The binder covers a mostly helical face of an FeS assembly SUF system protein from Bacteroidota. Methionines and a threonine form a largely nonpolar patch, with a glutamate beside it and proline-bearing loops at its edges.

Target sequence: MDENNPNQNTNTVSENYPVTEDRVIDAIRMVYDPELPVNVYDLGLIYEINITPPDEVHIVMTLTTPNCPSALTLPGEVETMVCSLPEVGKCTLEVTFDPPYTMDMMTDAAKLEMGLMY

The binder is a 64-residue minibinder of two helices joined by a loop.

Starting sequence: SEEEVEALAREYREALRALSEAASSYSKEAARAGESNDRAFMELVREIIRAIRRDFLERLERLQ

Co-folded model of the target and the binder:
């Protein structure tokens, strides 16, 4: 078990682990809608996570409606959480409404949490 | 008014940008030093975001 070398070459070797989609998703899942008890990822709001090596992330997301409190809050909060990951050097985010959001984009677990069982 | 809402929204975005810069700098320094508990740090960032959001939304509601 290697390494407690603080900031030695072992912590900065070229083979260190770059940003991964799973890590970005973990960060996004910490951001919750201001009105719904569902995180932004399980709500289905994330359309793309584009990783450009070595450490750049571009997120494409949507909103449930353009004129709700989430439109003013979620994009900046998602970007902030992802940019806080130590492996991310640059994070950018864009909001799109194409395709339009539908409730079918929620995960099944989120639909159950919301009580949306048809 | 629209001007007041825009000023409030800009203040909110500036607060998030400041948090983002501080959190990014801290998390990179902690990772370089071998700190392994970044989950606790990310939860702290989340709680700070929630506080900033709550203040913003309460003030926004008063303008409307």
């Amino acid at each position: 078990m290697d390494e407690n070398n603080p900031n030695q070459n072992t912590n900065t070797v070229s083979e260190n682990y770059p940003v991964t989609e799973d890590r970005v998703i973990d960060a996004i899942r910490m951001v919750y809608d201001p009105e719904l008890p569902v995180n932004v990822y399980d709500l289905g709001l994330i359309y793309e996570i584009n990783i450009t090596p070595p450490d750049e992330v571009h997120i494409v997301m949507t909103l449930t409606t353009p004129n709700c409190p989430s439109a003013l809050t979620l994009p900046g909060e998602v970007e902030t959480m992802v940019c806080s990951l130590p492996e991310v050097g640059k994070c950018t985010l864009e909001v799109t409404f194409d395709p339009p959001y539908t409730m079918d984009m929620m995960t099944d677990a989120a639909k159950l949490e919301m009580g949306l069982m048809y | 008014s629209e001007e007041e809402v825009e000023a409030l929204a800009r203040e909110y975005r500036e607060a998030l940008r400041a948090l983002s810069e501080a959190a990014s700098s801290y998390s990179k320094e902690a990772a370089r030093a071998g700190e392994s508990n970044d989950r606790a740090f990310m939860e702290l960032v989340r709680e700070i975001i929630r506080a900033i959001r709550r203040d913003f939304l309460e003030r926004l509601e008063r303008l409307q």

Its first helix runs from target T73 and E77, past T80, to the loop around P86. Its second lies against target M30 and M81 and reaches toward P34 and L72. Every structure and binding outcome here is computed, and none is measured. Each variant changes the incumbent, meaning the best binder so far.

## Variant 1

Binder Y12 hydrogen-bonds to target E77 and the T73 backbone, I49 rests on target E77, T80 and M81, and R53 bonds to target E77 and the Y32 backbone. Is the Y12R, I49H, R53I variant a poorer binder than the starting design?

Prediction: Yes, a far poorer one, and the start remains the incumbent. No reliable binding arrangement emerges. Removing both polar partners of target E77 while putting histidine into a nonpolar contact is a plausible cause, though the changes cannot be separated.

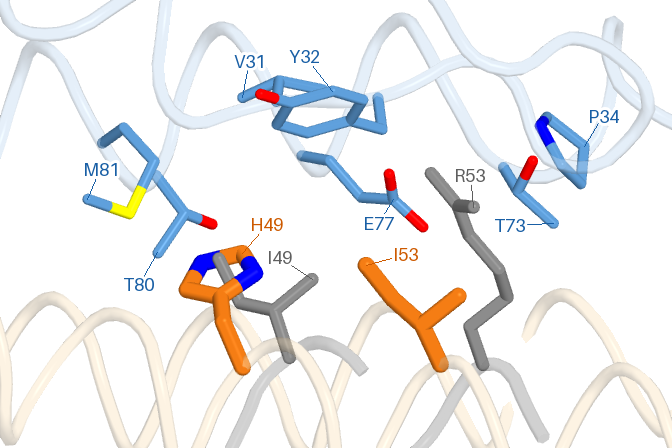
R53I and I49H near target Y32, E77 and M81, with old side chains gray, new ones orange and target residues blue. Throughout, dashed lines are the polar contacts of just the one model drawn; the text counts only contacts that most of the models share.

## Variant 2

Binder A9 has no lasting contact, S20 lies against target T80, and R46 against target M30. Would the A9H, S20A, R46Q variant be preferred over the incumbent?

Prediction: Yes, it is expected to bind better, and all three changes carry forward. H9 meets target L72 and hydrogen-bonds to its backbone, A20 stays on target T80, and Q46 touches target M81 as well as M30. The added bond and a neutral side chain beside the methionines may both help.

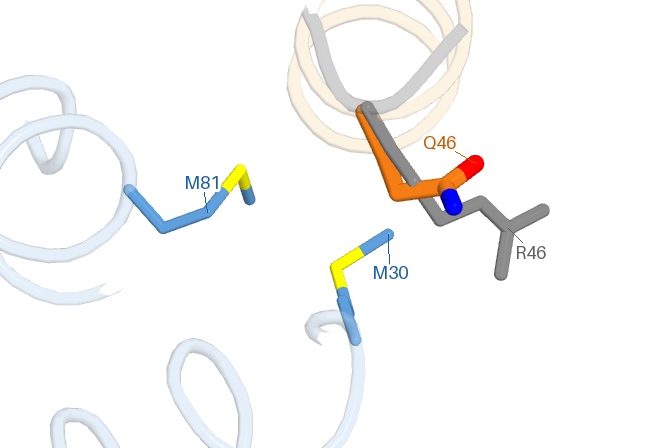
R46Q beside target M30 and M81.

## Variant 3

Binder L19 sits on target T80, E43 on target M30, and I49 across target E77, T80 and M81. Does the L19N, E43R, I49L variant bind more tightly than the incumbent?

Prediction: No; modelled binding is weaker. N19 only grazes target T80, R43 only grazes target M30, and L49 keeps just target T80. Thinner coverage of the nonpolar patch is the likely cost.

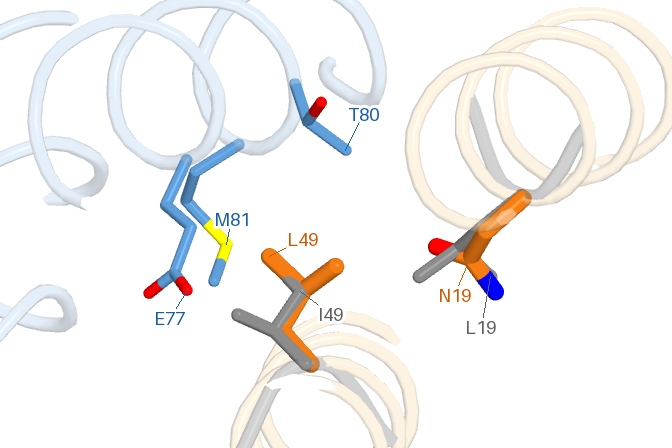
I49L and L19N with target E77, T80 and M81.

## Variant 4

Binder R32 brushes target V13, and L57 brushes target P34, P69 and T73. R53 bonds to target E77 and the Y32 backbone while leaning on P34. Is the R32W, R53K, L57R variant a poorer binder than the incumbent?

Prediction: Yes, much poorer. K53 preserves the salt bridge to target E77 but loses Y32 and P34. W32 finds no steady partner, R57 skims target S70, and binder Y12 loses its bond to target E77. Lysine may be unable to span the groups that arginine's broad tip connects, although the other changes could contribute.

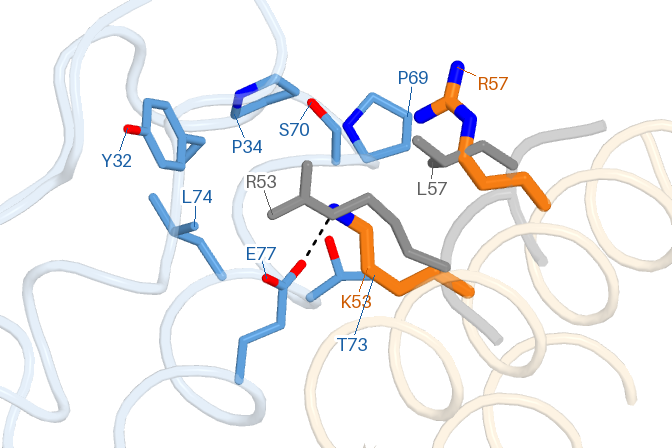
R53K and L57R among target Y32, P34, S70 and E77.

## Variant 5

S36, in the binder's loop, has no regular contact with the target. Would the S36F variant be preferred over the incumbent?

Prediction: No; neither is expected to bind better, so serine stays. F36 settles on target P86, and binder R53 and L60 gain contact with target T73 and P69, respectively. However, target L72 loses its bond to binder H9 and its contact with F56, perhaps cancelling the gains.

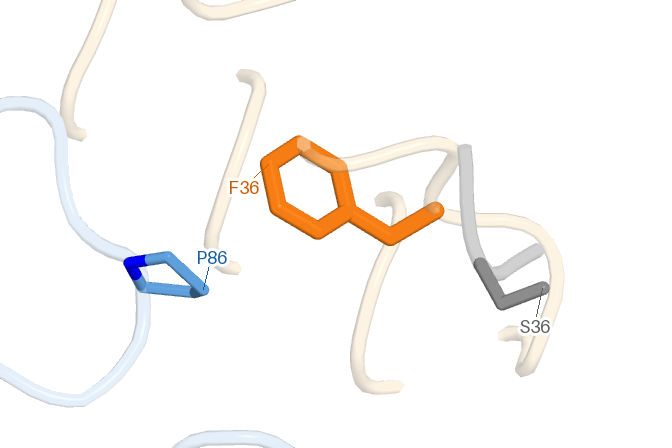
S36F next to target P86.

## Variant 6

Binder L19 covers target T80, D38 forms a salt bridge with target R23, and F56 lies on target L72 and T73. Does the L19R, D38N, F56H variant bind more tightly than the incumbent?

Prediction: No; computed binding is far weaker, and the binder cannot be placed with confidence. Making two hydrophobic side chains polar while removing a charge pair probably strips away too much support, but no single change can be blamed.

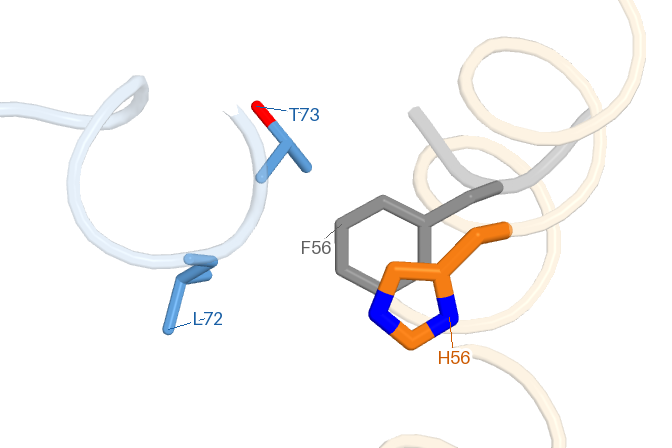
F56H beside target L72 and T73.

## Variant 7

Binder A22 and R39 make no stable contacts, whereas M42, on the second helix, nestles among target M30, M81, S84 and L85. Is the A22V, R39E, M42R variant a poorer binder than the incumbent?

Prediction: Yes, by a wide margin. V22 and E39 remain unengaged, and R42 hardly reaches target M30. The binder shifts, gaining contacts around target T80, M81 and S84 but losing backbone bonds to L72 and T73. A charge in a hydrophobic hollow is the likeliest explanation, though M42R is not tested alone.

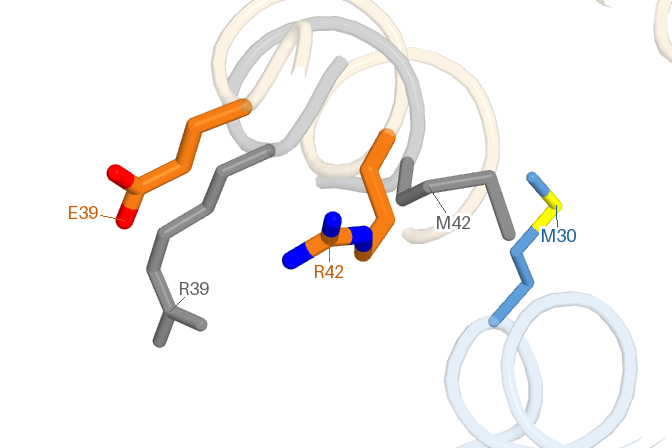
M42R and R39E near target M30, with the old binder laid onto the new pose.

## Variant 8

Binder R13 has no steady partner, A31 just reaches target P86, and E43 rests on target M30. Would the R13Q, A31V, E43R variant be preferred over the incumbent?

Prediction: Yes, it binds better in the model and becomes the incumbent. V31, late in the first helix, fits against target Y17 and P86. Q13 stays free, R43 keeps target M30, and binder I49 loses target M81. Valine's extra nonpolar bulk is a plausible source of the gain, but the result belongs to all three changes.

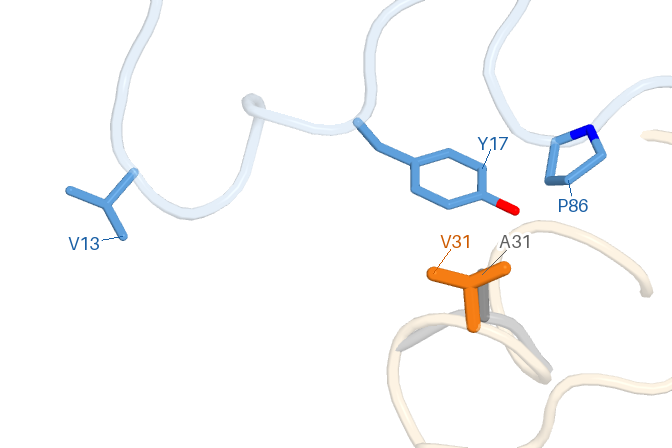
A31V with target V13, Y17 and P86.

## Variant 9

Binder R50, on the second helix, lightly touches target Y32. Does the R50W variant bind more tightly than the incumbent?

Prediction: No, modelled binding is essentially unchanged, and arginine stays. W50 makes no lasting contact, and binder R43 slips off target M30. This position seems too peripheral for a large ring to help.

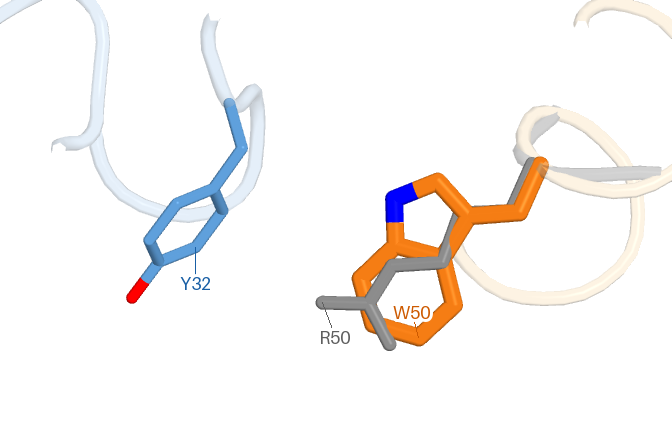
R50W near target Y32.

## Variant 10

Binder R50 still has only its glancing contact with target Y32. Is the R50Y variant a poorer binder than the incumbent?

Prediction: No, an equivalent one, and it is not adopted. Y50 hydrogen-bonds to the backbone of target M30 and Y32, and binder I49 regains target M81. The new bonds may merely replace bonds to water, leaving little net benefit.

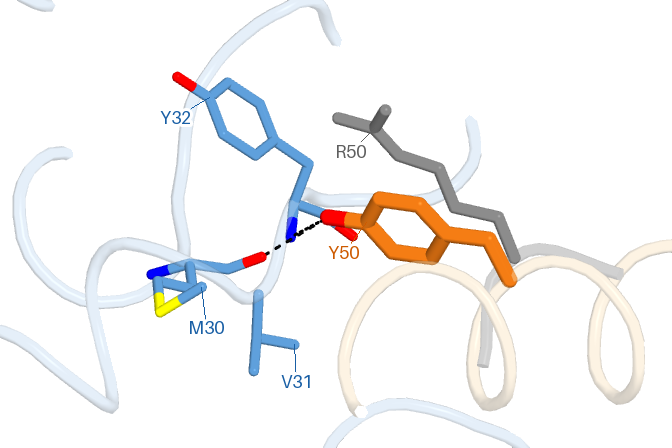
R50Y beside target M30, V31 and Y32.

## Variant 11

Binder K28, on the first helix, lies along target P86 and hydrogen-bonds to the V88 backbone. Would the K28M variant be preferred over the incumbent?

Prediction: No, the incumbent is expected to bind far better. M28 scarcely meets target P86, and the backbone bond disappears, with mixed gains and losses elsewhere. Methionine has similar length but no amino group, which suggests that lysine's polar tip matters.

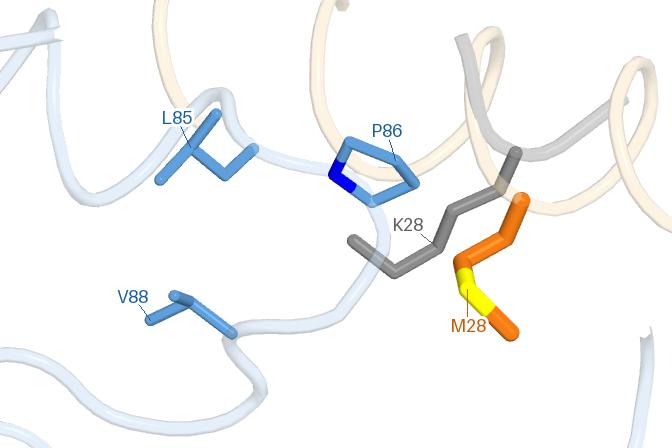
K28M with target L85, P86 and V88.

## Variant 12

Binder R43 touches target M30, R53 links target Y32, P34 and E77, and L57 skims target P34, P69 and T73. Does the R43T, R53I, L57S variant bind more tightly than the incumbent?

Prediction: No; computed binding is weaker. T43 only brushes target M30, and S57 has no steady contact. I53 rests on target T73 and E77 without arginine's bonds, while binder Y12 and L16 let go of target E77. Disruption around this glutamate again seems a likely cause.

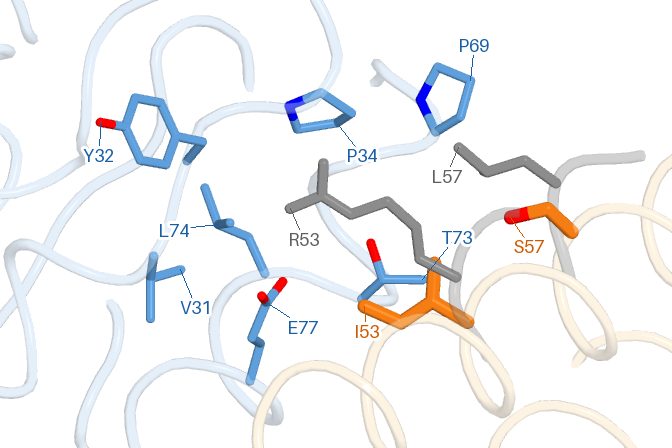
R53I and L57S among target Y32, P34, T73 and E77.

## Variant 13

Binder S27, on the first helix, hydrogen-bonds to the backbone of target S84 and touches P86. Is the S27L variant a poorer binder than the incumbent?

Prediction: Yes, a poorer binder. L27 keeps target P86 but cannot make the bond. Although contacts appear with target V13, M81 and S84, binder Y12 and L16 lose target E77. The small hydroxyl side chain probably helps seat the whole helix.

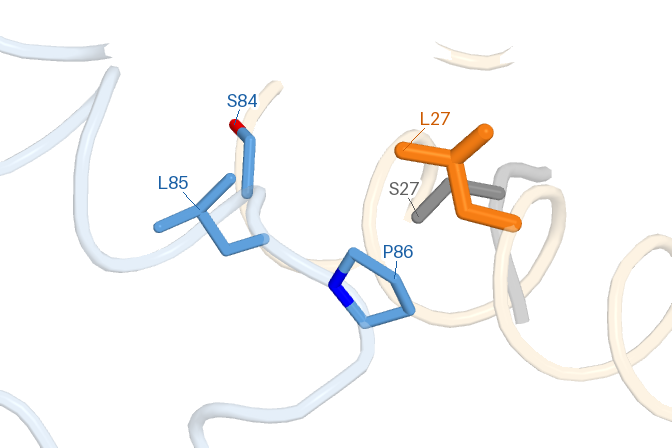
S27L against target S84, L85 and P86.

## Variant 14

Binder L16, on the first helix, fits against target G76 and E77. Would the L16W variant be preferred over the incumbent?

Prediction: No, the incumbent is modelled to bind much better. W16 stays on target G76 and gains a backbone hydrogen bond with T80, but binder Y12 loses its bond to target T73 and its packing against E77. Glycine lets helices approach closely, and tryptophan may be too bulky for that space.

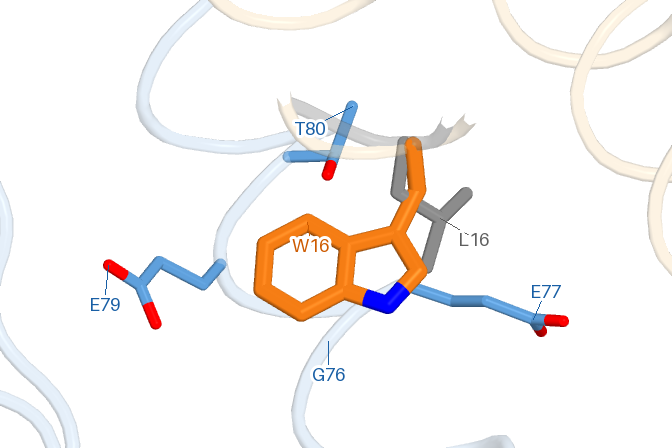
L16W with target G76, E77, E79 and T80.

## Variant 15

Binder K28 holds the target loop through P86 and the V88 backbone. Does the K28E variant bind more tightly than the incumbent?

Prediction: No; expected binding is far weaker. E28 has no persistent target contact. Like methionine, glutamate cannot donate a side-chain hydrogen bond to a backbone carbonyl, so both single changes point to lysine's amino group.

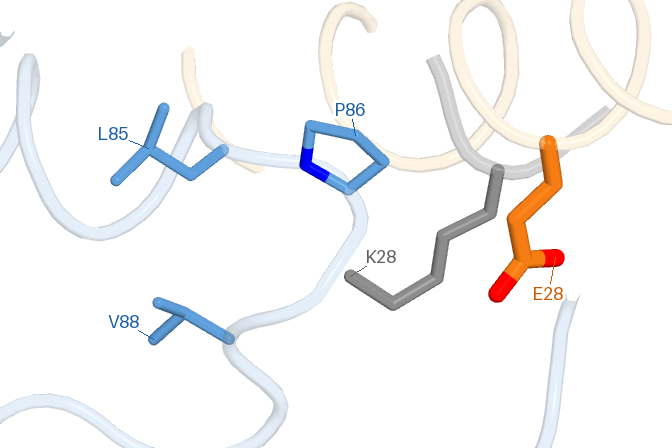
K28E near target L85, P86 and V88.

## Variant 16

Binder S36 still lacks a steady contact, and the incumbent now includes Q13, V31 and R43. On this background, is the S36F variant a poorer binder than the incumbent?

Prediction: No, it is a better binder, and the change is kept. F36 now lies against target Y17 as well as P86. Binder F41 takes over target S84 from binder M42, which gains target D26 and A27, while binder R43 leaves target M30. The same change is neutral in variant 5, so context matters. Binder V31, which shares the ring's partners, may help form a joint hydrophobic cluster.

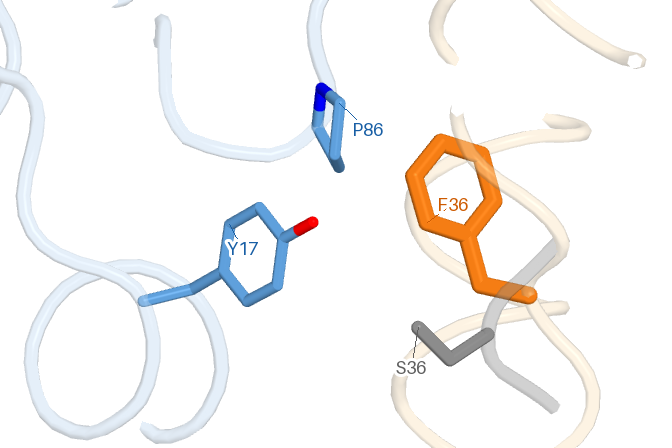
S36F beside target Y17 and P86.

## Variant 17

Binder A20, midway along the first helix, rests on target T80. Would the A20G variant be preferred over the incumbent?

Prediction: No; neither is computed to bind better, and alanine stays. G20 makes only faint contact with target T80, while binder L16 gains a backbone hydrogen bond to that threonine, possibly offsetting the lost methyl group.

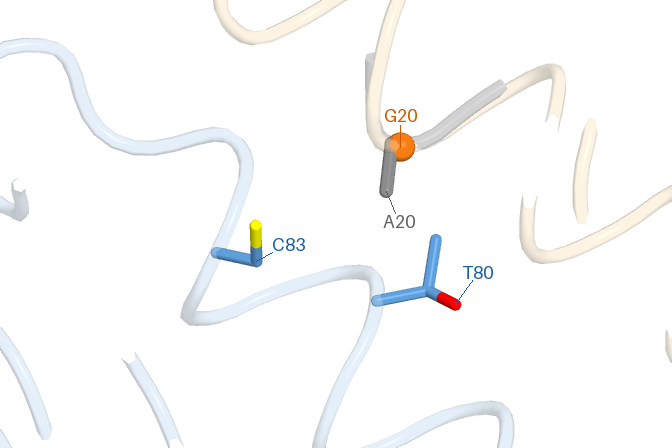
A20G near target T80 and C83.

## What the target asks of a binder

The best design is variant 16, carrying A9H, R13Q, S20A, A31V, S36F, E43R and R46Q. It is predicted to bind far better than the start, with a confidently modelled interface.

Final sequence: SEEEVEALHREYQEALRALAEAASSYSKEAVRAGEFNDRAFMRLVQEIIRAIRRDFLERLERLQ

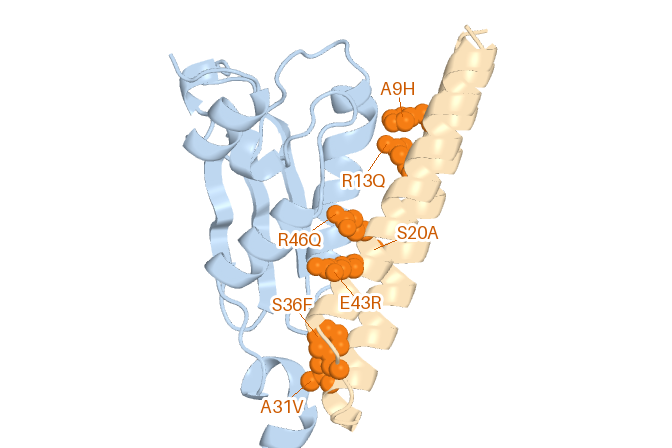
The final complex, with the target pale blue, the binder pale orange and side chains that differ from the start as orange spheres.

The predictions favor a hydrophobic center, with binder L16, L19, M42, V45 and I49 covering target G76, T80, M30 and M81, and F56 covering target L72 and T73. Position 16 suits leucine far better than tryptophan, and position 20 accepts alanine or glycine. Variants with polar or charged residues at 19, 42, 49 or 56 fare worse, though always with other changes present.

Around that center, they favor specific polar partners. Single changes support binder K28 and S27 as hydrogen-bond donors to the backbone of target V88 and S84. Combined changes suggest keeping binder Y12 and R53 on target E77, and less directly D38 on target R23. Binder H9 and Q46 add backbone bonds to target L72 and M30 in the final design.

At the edge, they favor binder V31 and F36 together as nonpolar cover for target Y17 and P86, whereas aromatic rings at binder position 50 bring no gain. The changes to avoid are those that place charge in the nonpolar center, crowd target G76, or remove the polar anchors at target E77, S84 and V88.